Researcher: The target is curlin from Hyphomicrobiales: MTSRITNTMMAALAAALIASTALPDPASAGGSVSFSHTPSSDRSVRALRAGLQFYSLYKGLKNGANIRQRGWNNAAGIAQYGSGNQGIIRQKGSGHSATLRQTGKENAYGIFQFGKNTSANVSQYGNGQAGTTFQFGW

The starting nanobody, numbered sequentially, is: EVQLQESGGGLVQAGGSLRLSCAASGSLFSFDFAGWYRQAPGKQREVVAVIDIIGIPYYVDSVKGRFTISRDNAKNTVYLQMNSLKPEDTAVYYCNVEFDSDDKPGEWGKGTLVTVSS

Co-folded model of the target and the binder:
Amino acid sequence: MTSRITNTMMAALAAALIASTALPDPASAGGSVSFSHTPSSDRSVRALRAGLQFYSLYKGLKNGANIRQRGWNNAAGIAQYGSGNQGIIRQKGSGHSATLRQTGKENAYGIFQFGKNTSANVSQYGNGQAGTTFQFGW
Amino acid sequence: EVQLQESGGGLVQAGGSLRLSCAASGSLFSFDFAGWYRQAPGKQREVVAVIDIIGIPYYVDSVKGRFTISRDNAKNTVYLQMNSLKPEDTAVYYCNVEFDSDDKPGEWGKGTLVTVSS
């Protein structure tokens, strides 16, 4: 099951089939949602960067790249090329996969994955960009 | 264990409004994020609205402009204001929250029925 959001908000996902050849029963059926926010105006970018900075301080996260995983079978990677980039991946639950690539200066991105079996691959190229991706799978 | 308690459902005529609430009043933990989902008879549960960790709301297209999600962190409560209701909005509405704790799993509410008559 997937949910669809408008072009400024991406909703993409396939329900993961654990046994790809088996028919799911109704009790095992699940769904997922995925939302991204990548503002382009200077004011919206500053607001989102401020939000990510407050989140980092509140959670005690380190500068640069931070990956925080809780649960099982979660995979994450952050690659940063340049300076001043802030990357956050938080995974809580099971079966999540995330990659974040940041190329340039002063970019900020947060990937937040909860529940089960979400997947995100994000690339930022440029300077002073900000974004978030939120995913929940059940 | 904290139980999420949804309230505010009921019967309403098309064009009417309802406000749903989802409270975790016994919890020591704040919400990291919260959302409203709905399930009509014979259908799979679908997203209606989510408010993320940063406070950015997201809506499915069918409710944009009619529904508003909000949260009150002091009360550990998330709300869904539903305006201009249509018969196709009839469903059991569930909240789901992720708590501000790595050790506490997210939780589903028990659901509240919304019936919109034509």

Modeller: Every structure and outcome here is a computed prediction, not a laboratory measurement.

Researcher: Binder F33 in CDR1 touches target F114 and F134, while I53 in CDR2 touches target Y55, F112 and F114. Is F33L+I53F a poorer binder?

Modeller: No, it is predicted to bind better and becomes the current lead. The pose shifts, L33 keeps both partners, and F53 trades F114 for F134. Relocating the ring may suit this aromatic patch.

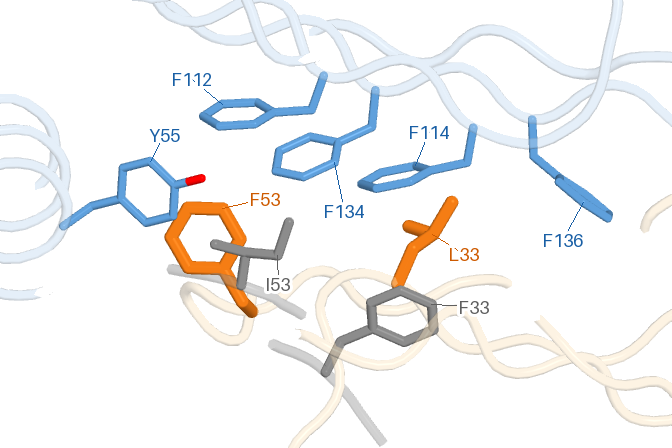
F33L+I53F near target Y55, F112, F114 and F134, with old side chains gray, new ones orange and target residues blue. Here and below, any dashes link polar atoms that lie close in one sampled model; the text counts only contacts that most of the models share.

Researcher: L33 rests on target F114 and F134, and S101 in CDR3 has a backbone hydrogen bond with target K92. Would L33A+S101G hold on more firmly?

Modeller: No, less firmly in the prediction. A33 loses F114, G101 loses its bond, and the shifted binder's framework Y37 leaves target F136 and W138. Reduced packing and a looser loop may both contribute.

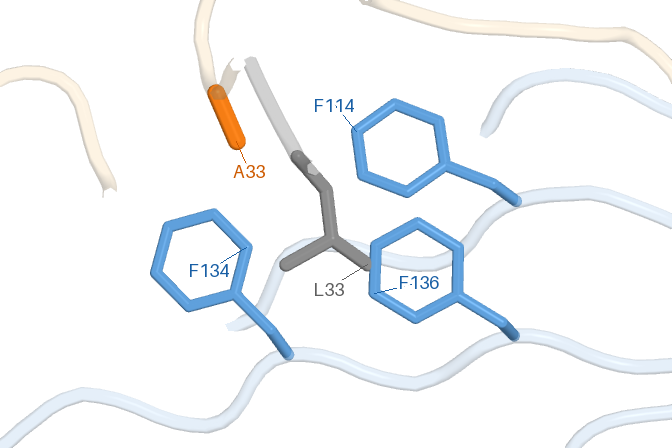
L33A near target F114, F134 and F136.

Researcher: Binder D32 contacts target R90 and F114, D52 touches target F134, and D100 makes backbone bonds with target K59 and R90. Can I order D32E+D52S+D100A without losing binding?

Modeller: Yes, predicted binding improves, making this the current lead. E32 forms salt bridges with K59 and R90 and hydrogen-bonds to target Y55, while S52 and A100 retain their contacts. Glutamate's longer reach may help, though no mutation is isolated.

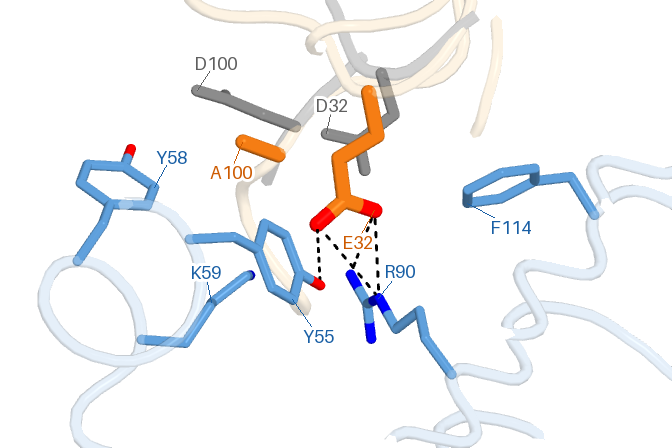
D32E+D100A near target Y55, K59, R90 and F114.

Researcher: Binder I54 touches target L48, and E98 lies against target F114 and F136. Does I54L+E98Y strengthen, weaken or preserve binding?

Modeller: It weakens it, by this estimate. L54 adds target G51, T132 and F134, and Y98 keeps both partners. However, salt bridges from binder E32 to target K59 and binder D102 to target R68 disappear, perhaps together outweighing the extra packing.

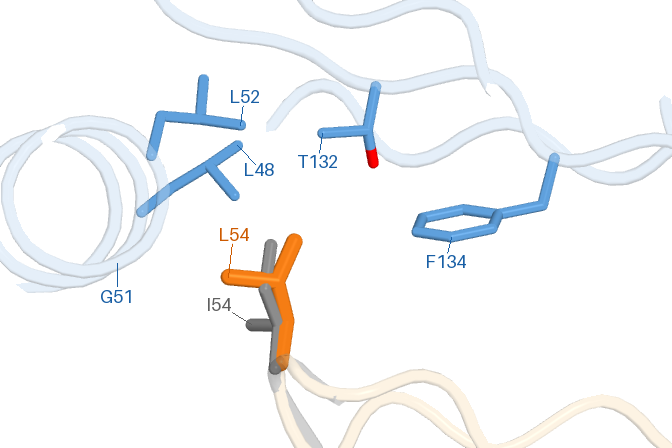
I54L near target L48, G51, T132 and F134, with the old binder overlaid on the new pose.

Researcher: Binder S30 grazes target Y58, and E98 still meets those two phenylalanines. Is S30G+E98Y a poorer binder?

Modeller: Yes, it is predicted to be poorer. G30 has no lasting contact, while Y98 adds target K92 and a hydrogen bond to target G115's backbone. The likely cost is losing the same two salt bridges, plus binder D103's with target R70, as the pose shifts.

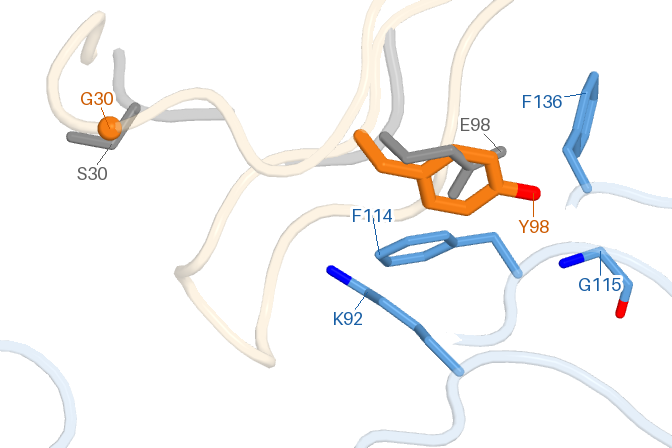
S30G+E98Y with target K92, F114, G115 and F136, and the old binder overlaid on the new pose.

Researcher: S30 brushes target Y58, and F53 nestles against target Y55, F112 and F134. Would S30N+F53P grip more firmly?

Modeller: No, the modelled grip is weaker. N30 finds no stable partner and P53 keeps only F134. Proline probably cannot cover the aromatic patch.

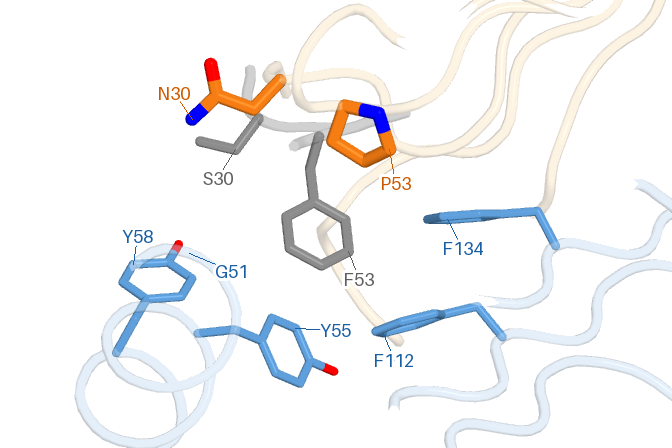
S30N+F53P near target Y55, Y58, F112 and F134.

Researcher: Binder E32 pairs with target K59 and R90, which also bond to A100's backbone. Can I order E32Q+A100Q without losing binding?

Modeller: No, binding is expected to drop. Q100 keeps the backbone bonds, and Q32 hydrogen-bonds to target Y55 and R90 but cannot form salt bridges. The missing charge plausibly matters.

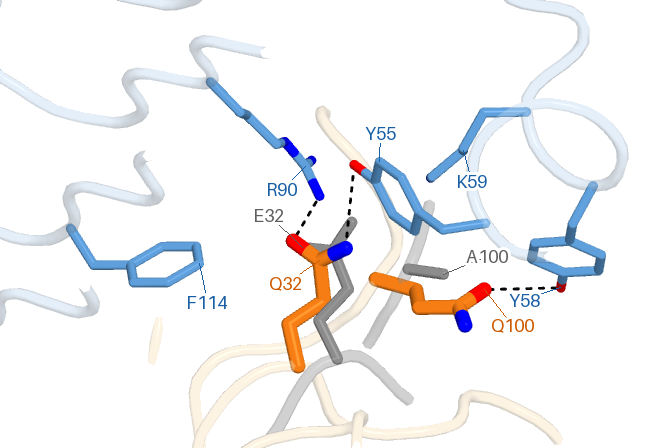
E32Q+A100Q near target Y55, K59, R90 and F114.

Researcher: G55 and P57 in CDR2 have no consistent target partners. What is your estimate for G55D+P57I?

Modeller: Predicted binding strengthens, and this becomes the current lead. D55 makes no lasting contact and I57 only skims target F35, but binder I56 now also rests on F35. The gain may be indirect, through loop shape.

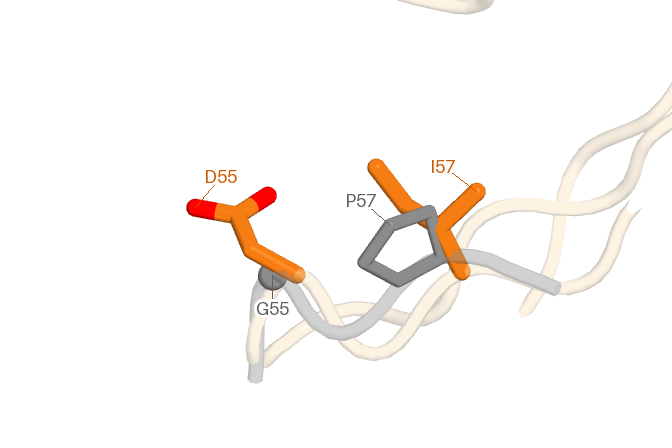
G55D+P57I, with no target residue close enough to draw.

Researcher: Binder L33 touches target F35, F114 and F134, V50 touches target F35, and E98 touches target F114 and F136. Is L33A+V50I+E98K a poorer binder?

Modeller: Yes, poorer as modelled. In a shifted pose, A33 touches only F136, I50 adds F136, and K98 keeps only F114. Binder Y37 again loses its packing. Alanine may be too small, and lysine may sit badly near target K92.

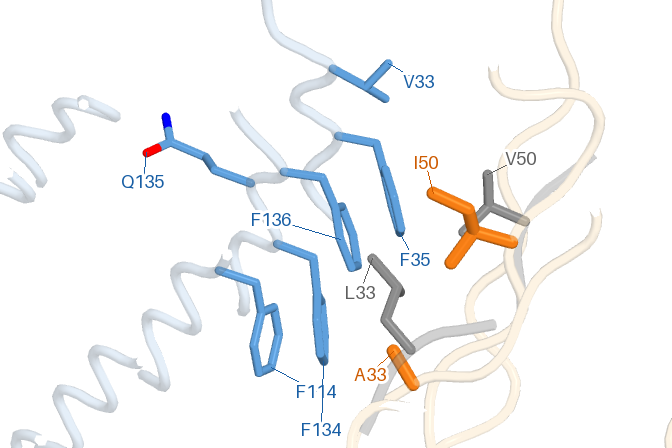
L33A+V50I near target F35, F114, F134 and F136.

Researcher: Binder F53 meets target Y55, F112 and F134, while I57 skims target F35. Would F53Y+I57F hold more firmly?

Modeller: No, less firmly, according to the prediction. Both positions keep their partners, so the contacts do not explain the loss.

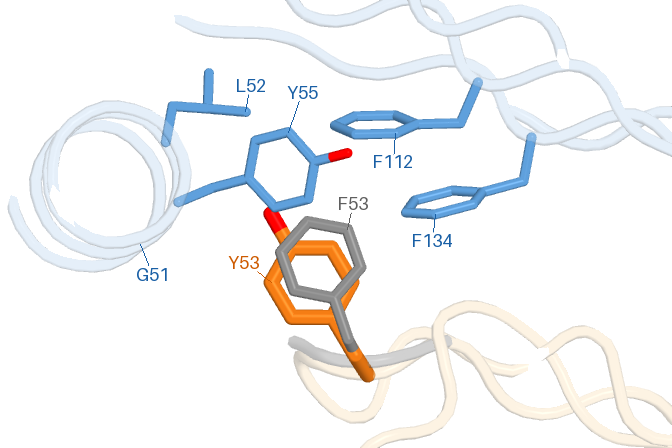
F53Y near target Y55, F112 and F134.

Researcher: Binder I54 now touches target G51 and F134, E98 meets target F114 and F136, and F99 has a backbone bond with target K92. Can I safely order I54L+E98Y+F99L?

Modeller: Yes, predicted binding holds steady, though the current lead stays. L54 adds target T132, Y98 adds target K92 and G115, and L99 keeps its bond. These gains may offset losing binder E32's bridge to target K59.

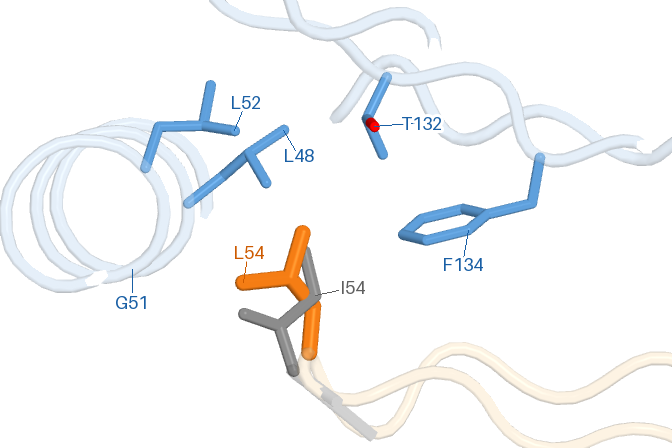
I54L near target G51, T132 and F134.

Researcher: Binder S30 grazes target Y58, and K104 has a backbone bond with target K92. Does S30R+K104S strengthen, weaken or preserve binding?

Modeller: It preserves it, by this estimate, leaving the current lead unchanged. R30 settles against Y58 and S104 keeps the bond. The added packing may balance binder D102's lost bridge to target R68.

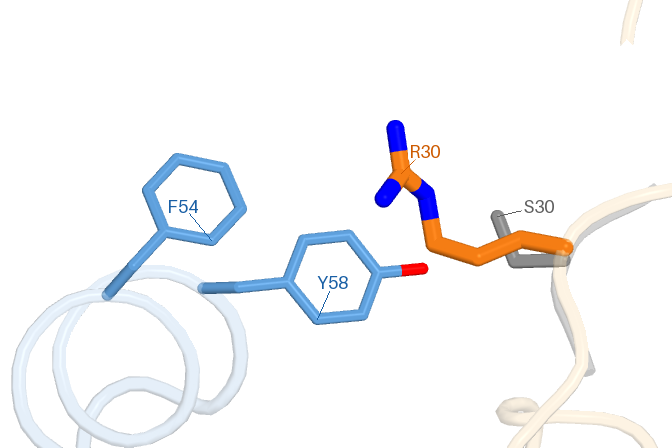
S30R near target F54 and Y58.

Researcher: Binder E32 and D102 both pair with target K59 and R90, D102 also with target R68, and I56 touches target F35 and H37. Is E32M+I56M+D102Q a poorer binder?

Modeller: Yes, it is predicted to be far poorer. M32 lies against target aromatics and M56 adds target S36, T132 and F134, but Q102 makes only glancing contacts. Losing both acids' salt bridges probably overwhelms any packing gain.

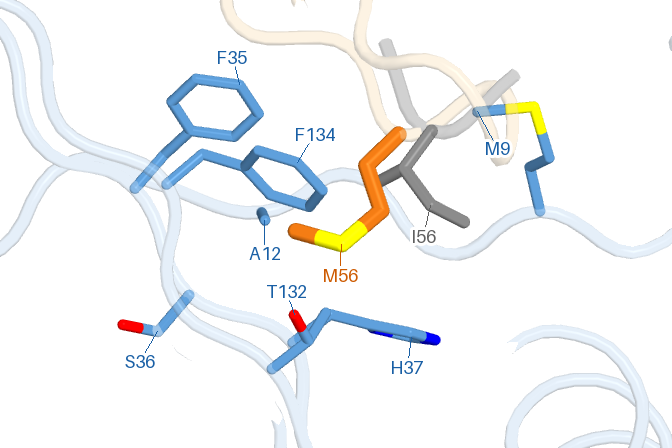
I56M near target F35, S36, H37, T132 and F134.

Researcher: Binder F53 sits against target Y55, F112 and F134, and A100's backbone bonds to target K59 and R90. Would F53Y+A100G hold more firmly?

Modeller: No, the computed hold is weaker. Those contacts persist and Y53 adds a hydrogen bond to target G51's backbone, but binder D102 loses K59. Burying a hydroxyl or loosening CDR3 could be responsible.

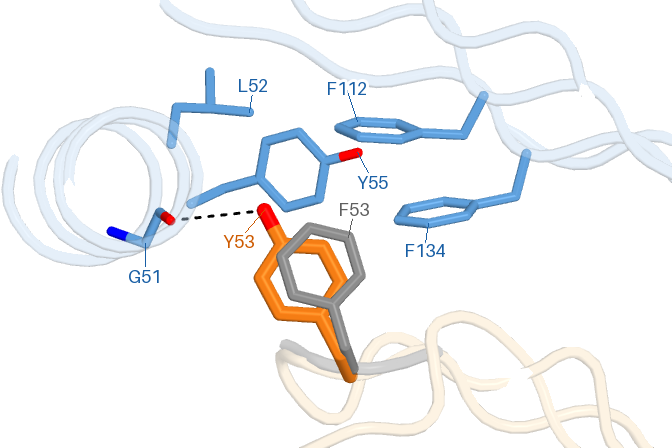
F53Y near target G51, Y55, F112 and F134.

Researcher: Binder I54 touches target G51 and F134, E98 meets target F114 and F136, and A100 has those backbone bonds. Can I order I54L+E98Y+A100S without losing binding?

Modeller: Yes, binding is expected to stay about level, so the current lead remains. L54 adds target T132, Y98 adds target K92 and G115, and S100 keeps its bonds. The extra contacts apparently bring little.

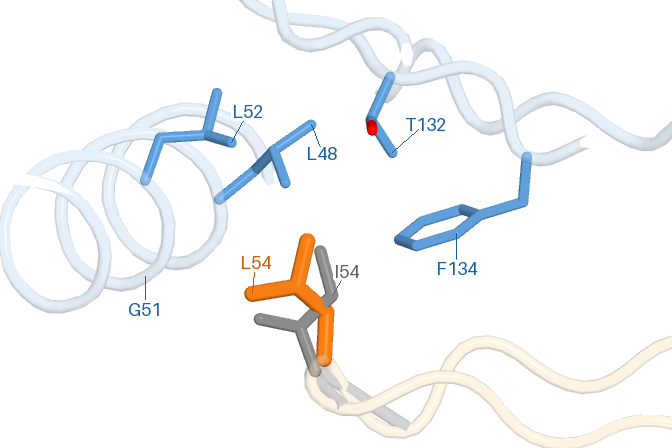
I54L beside target G51, T132 and F134.

Researcher: Binder E32 engages target Y55, K59, R90 and F114, and S52 touches target F134. What is your estimate for E32S+S52A?

Modeller: Predicted binding weakens. A52 keeps F134, but S32 retains only F114. Serine probably lacks the reach and charge this site favors.

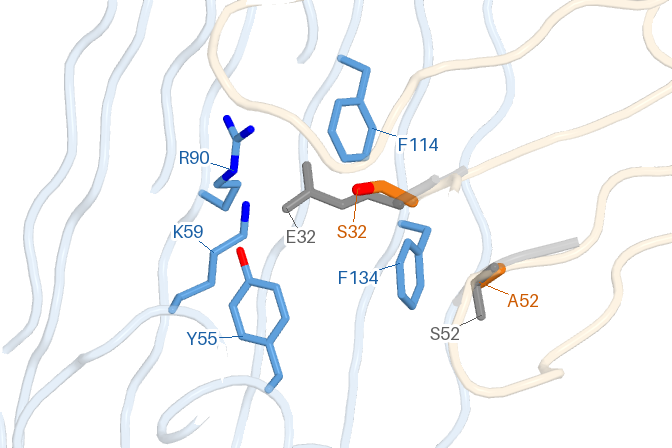
E32S+S52A near target Y55, K59, R90, F114 and F134.

Researcher: Which design comes out best overall?

Modeller: The one carrying D32E+F33L+D52S+I53F+G55D+P57I+D100A, predicted to bind far better than the start, with a confidently modelled interface: EVQLQESGGGLVQAGGSLRLSCAASGSLFSFELAGWYRQAPGKQREVVAVISFIDIIYYVDSVKGRFTISRDNAKNTVYLQMNSLKPEDTAVYYCNVEFASDDKPGEWGKGTLVTVSS

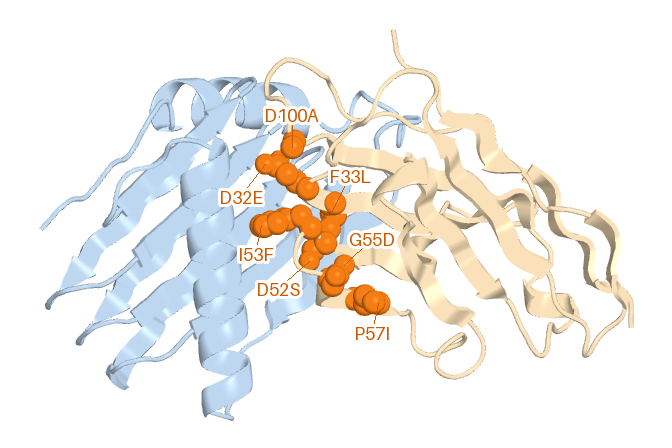
The final complex, with the target pale blue, the binder pale orange and side chains differing from the start as orange spheres.

Researcher: What does this target want from a binder?

Modeller: The predictions favor acids facing its basic residues: binder E32, D102 and D103 against target K59, R68, R70 and R90. They also favor hydrophobic cover for its aromatics: binder L33 and F53 around target Y55, F112, F114 and F134, binder I56 on target F35, and framework Y37 and W108 on target F136 and W138. Binder positions 99 to 101 and 104 bond through the backbone and tolerate some substitutions.

They disfavor neutralizing binder E32 or D102, shrinking L33, replacing F53 with proline or tyrosine, and putting glycine at 100 or 101, although each lesson comes from combined mutations. Extra packing is not predicted to pay when it costs several salt bridges.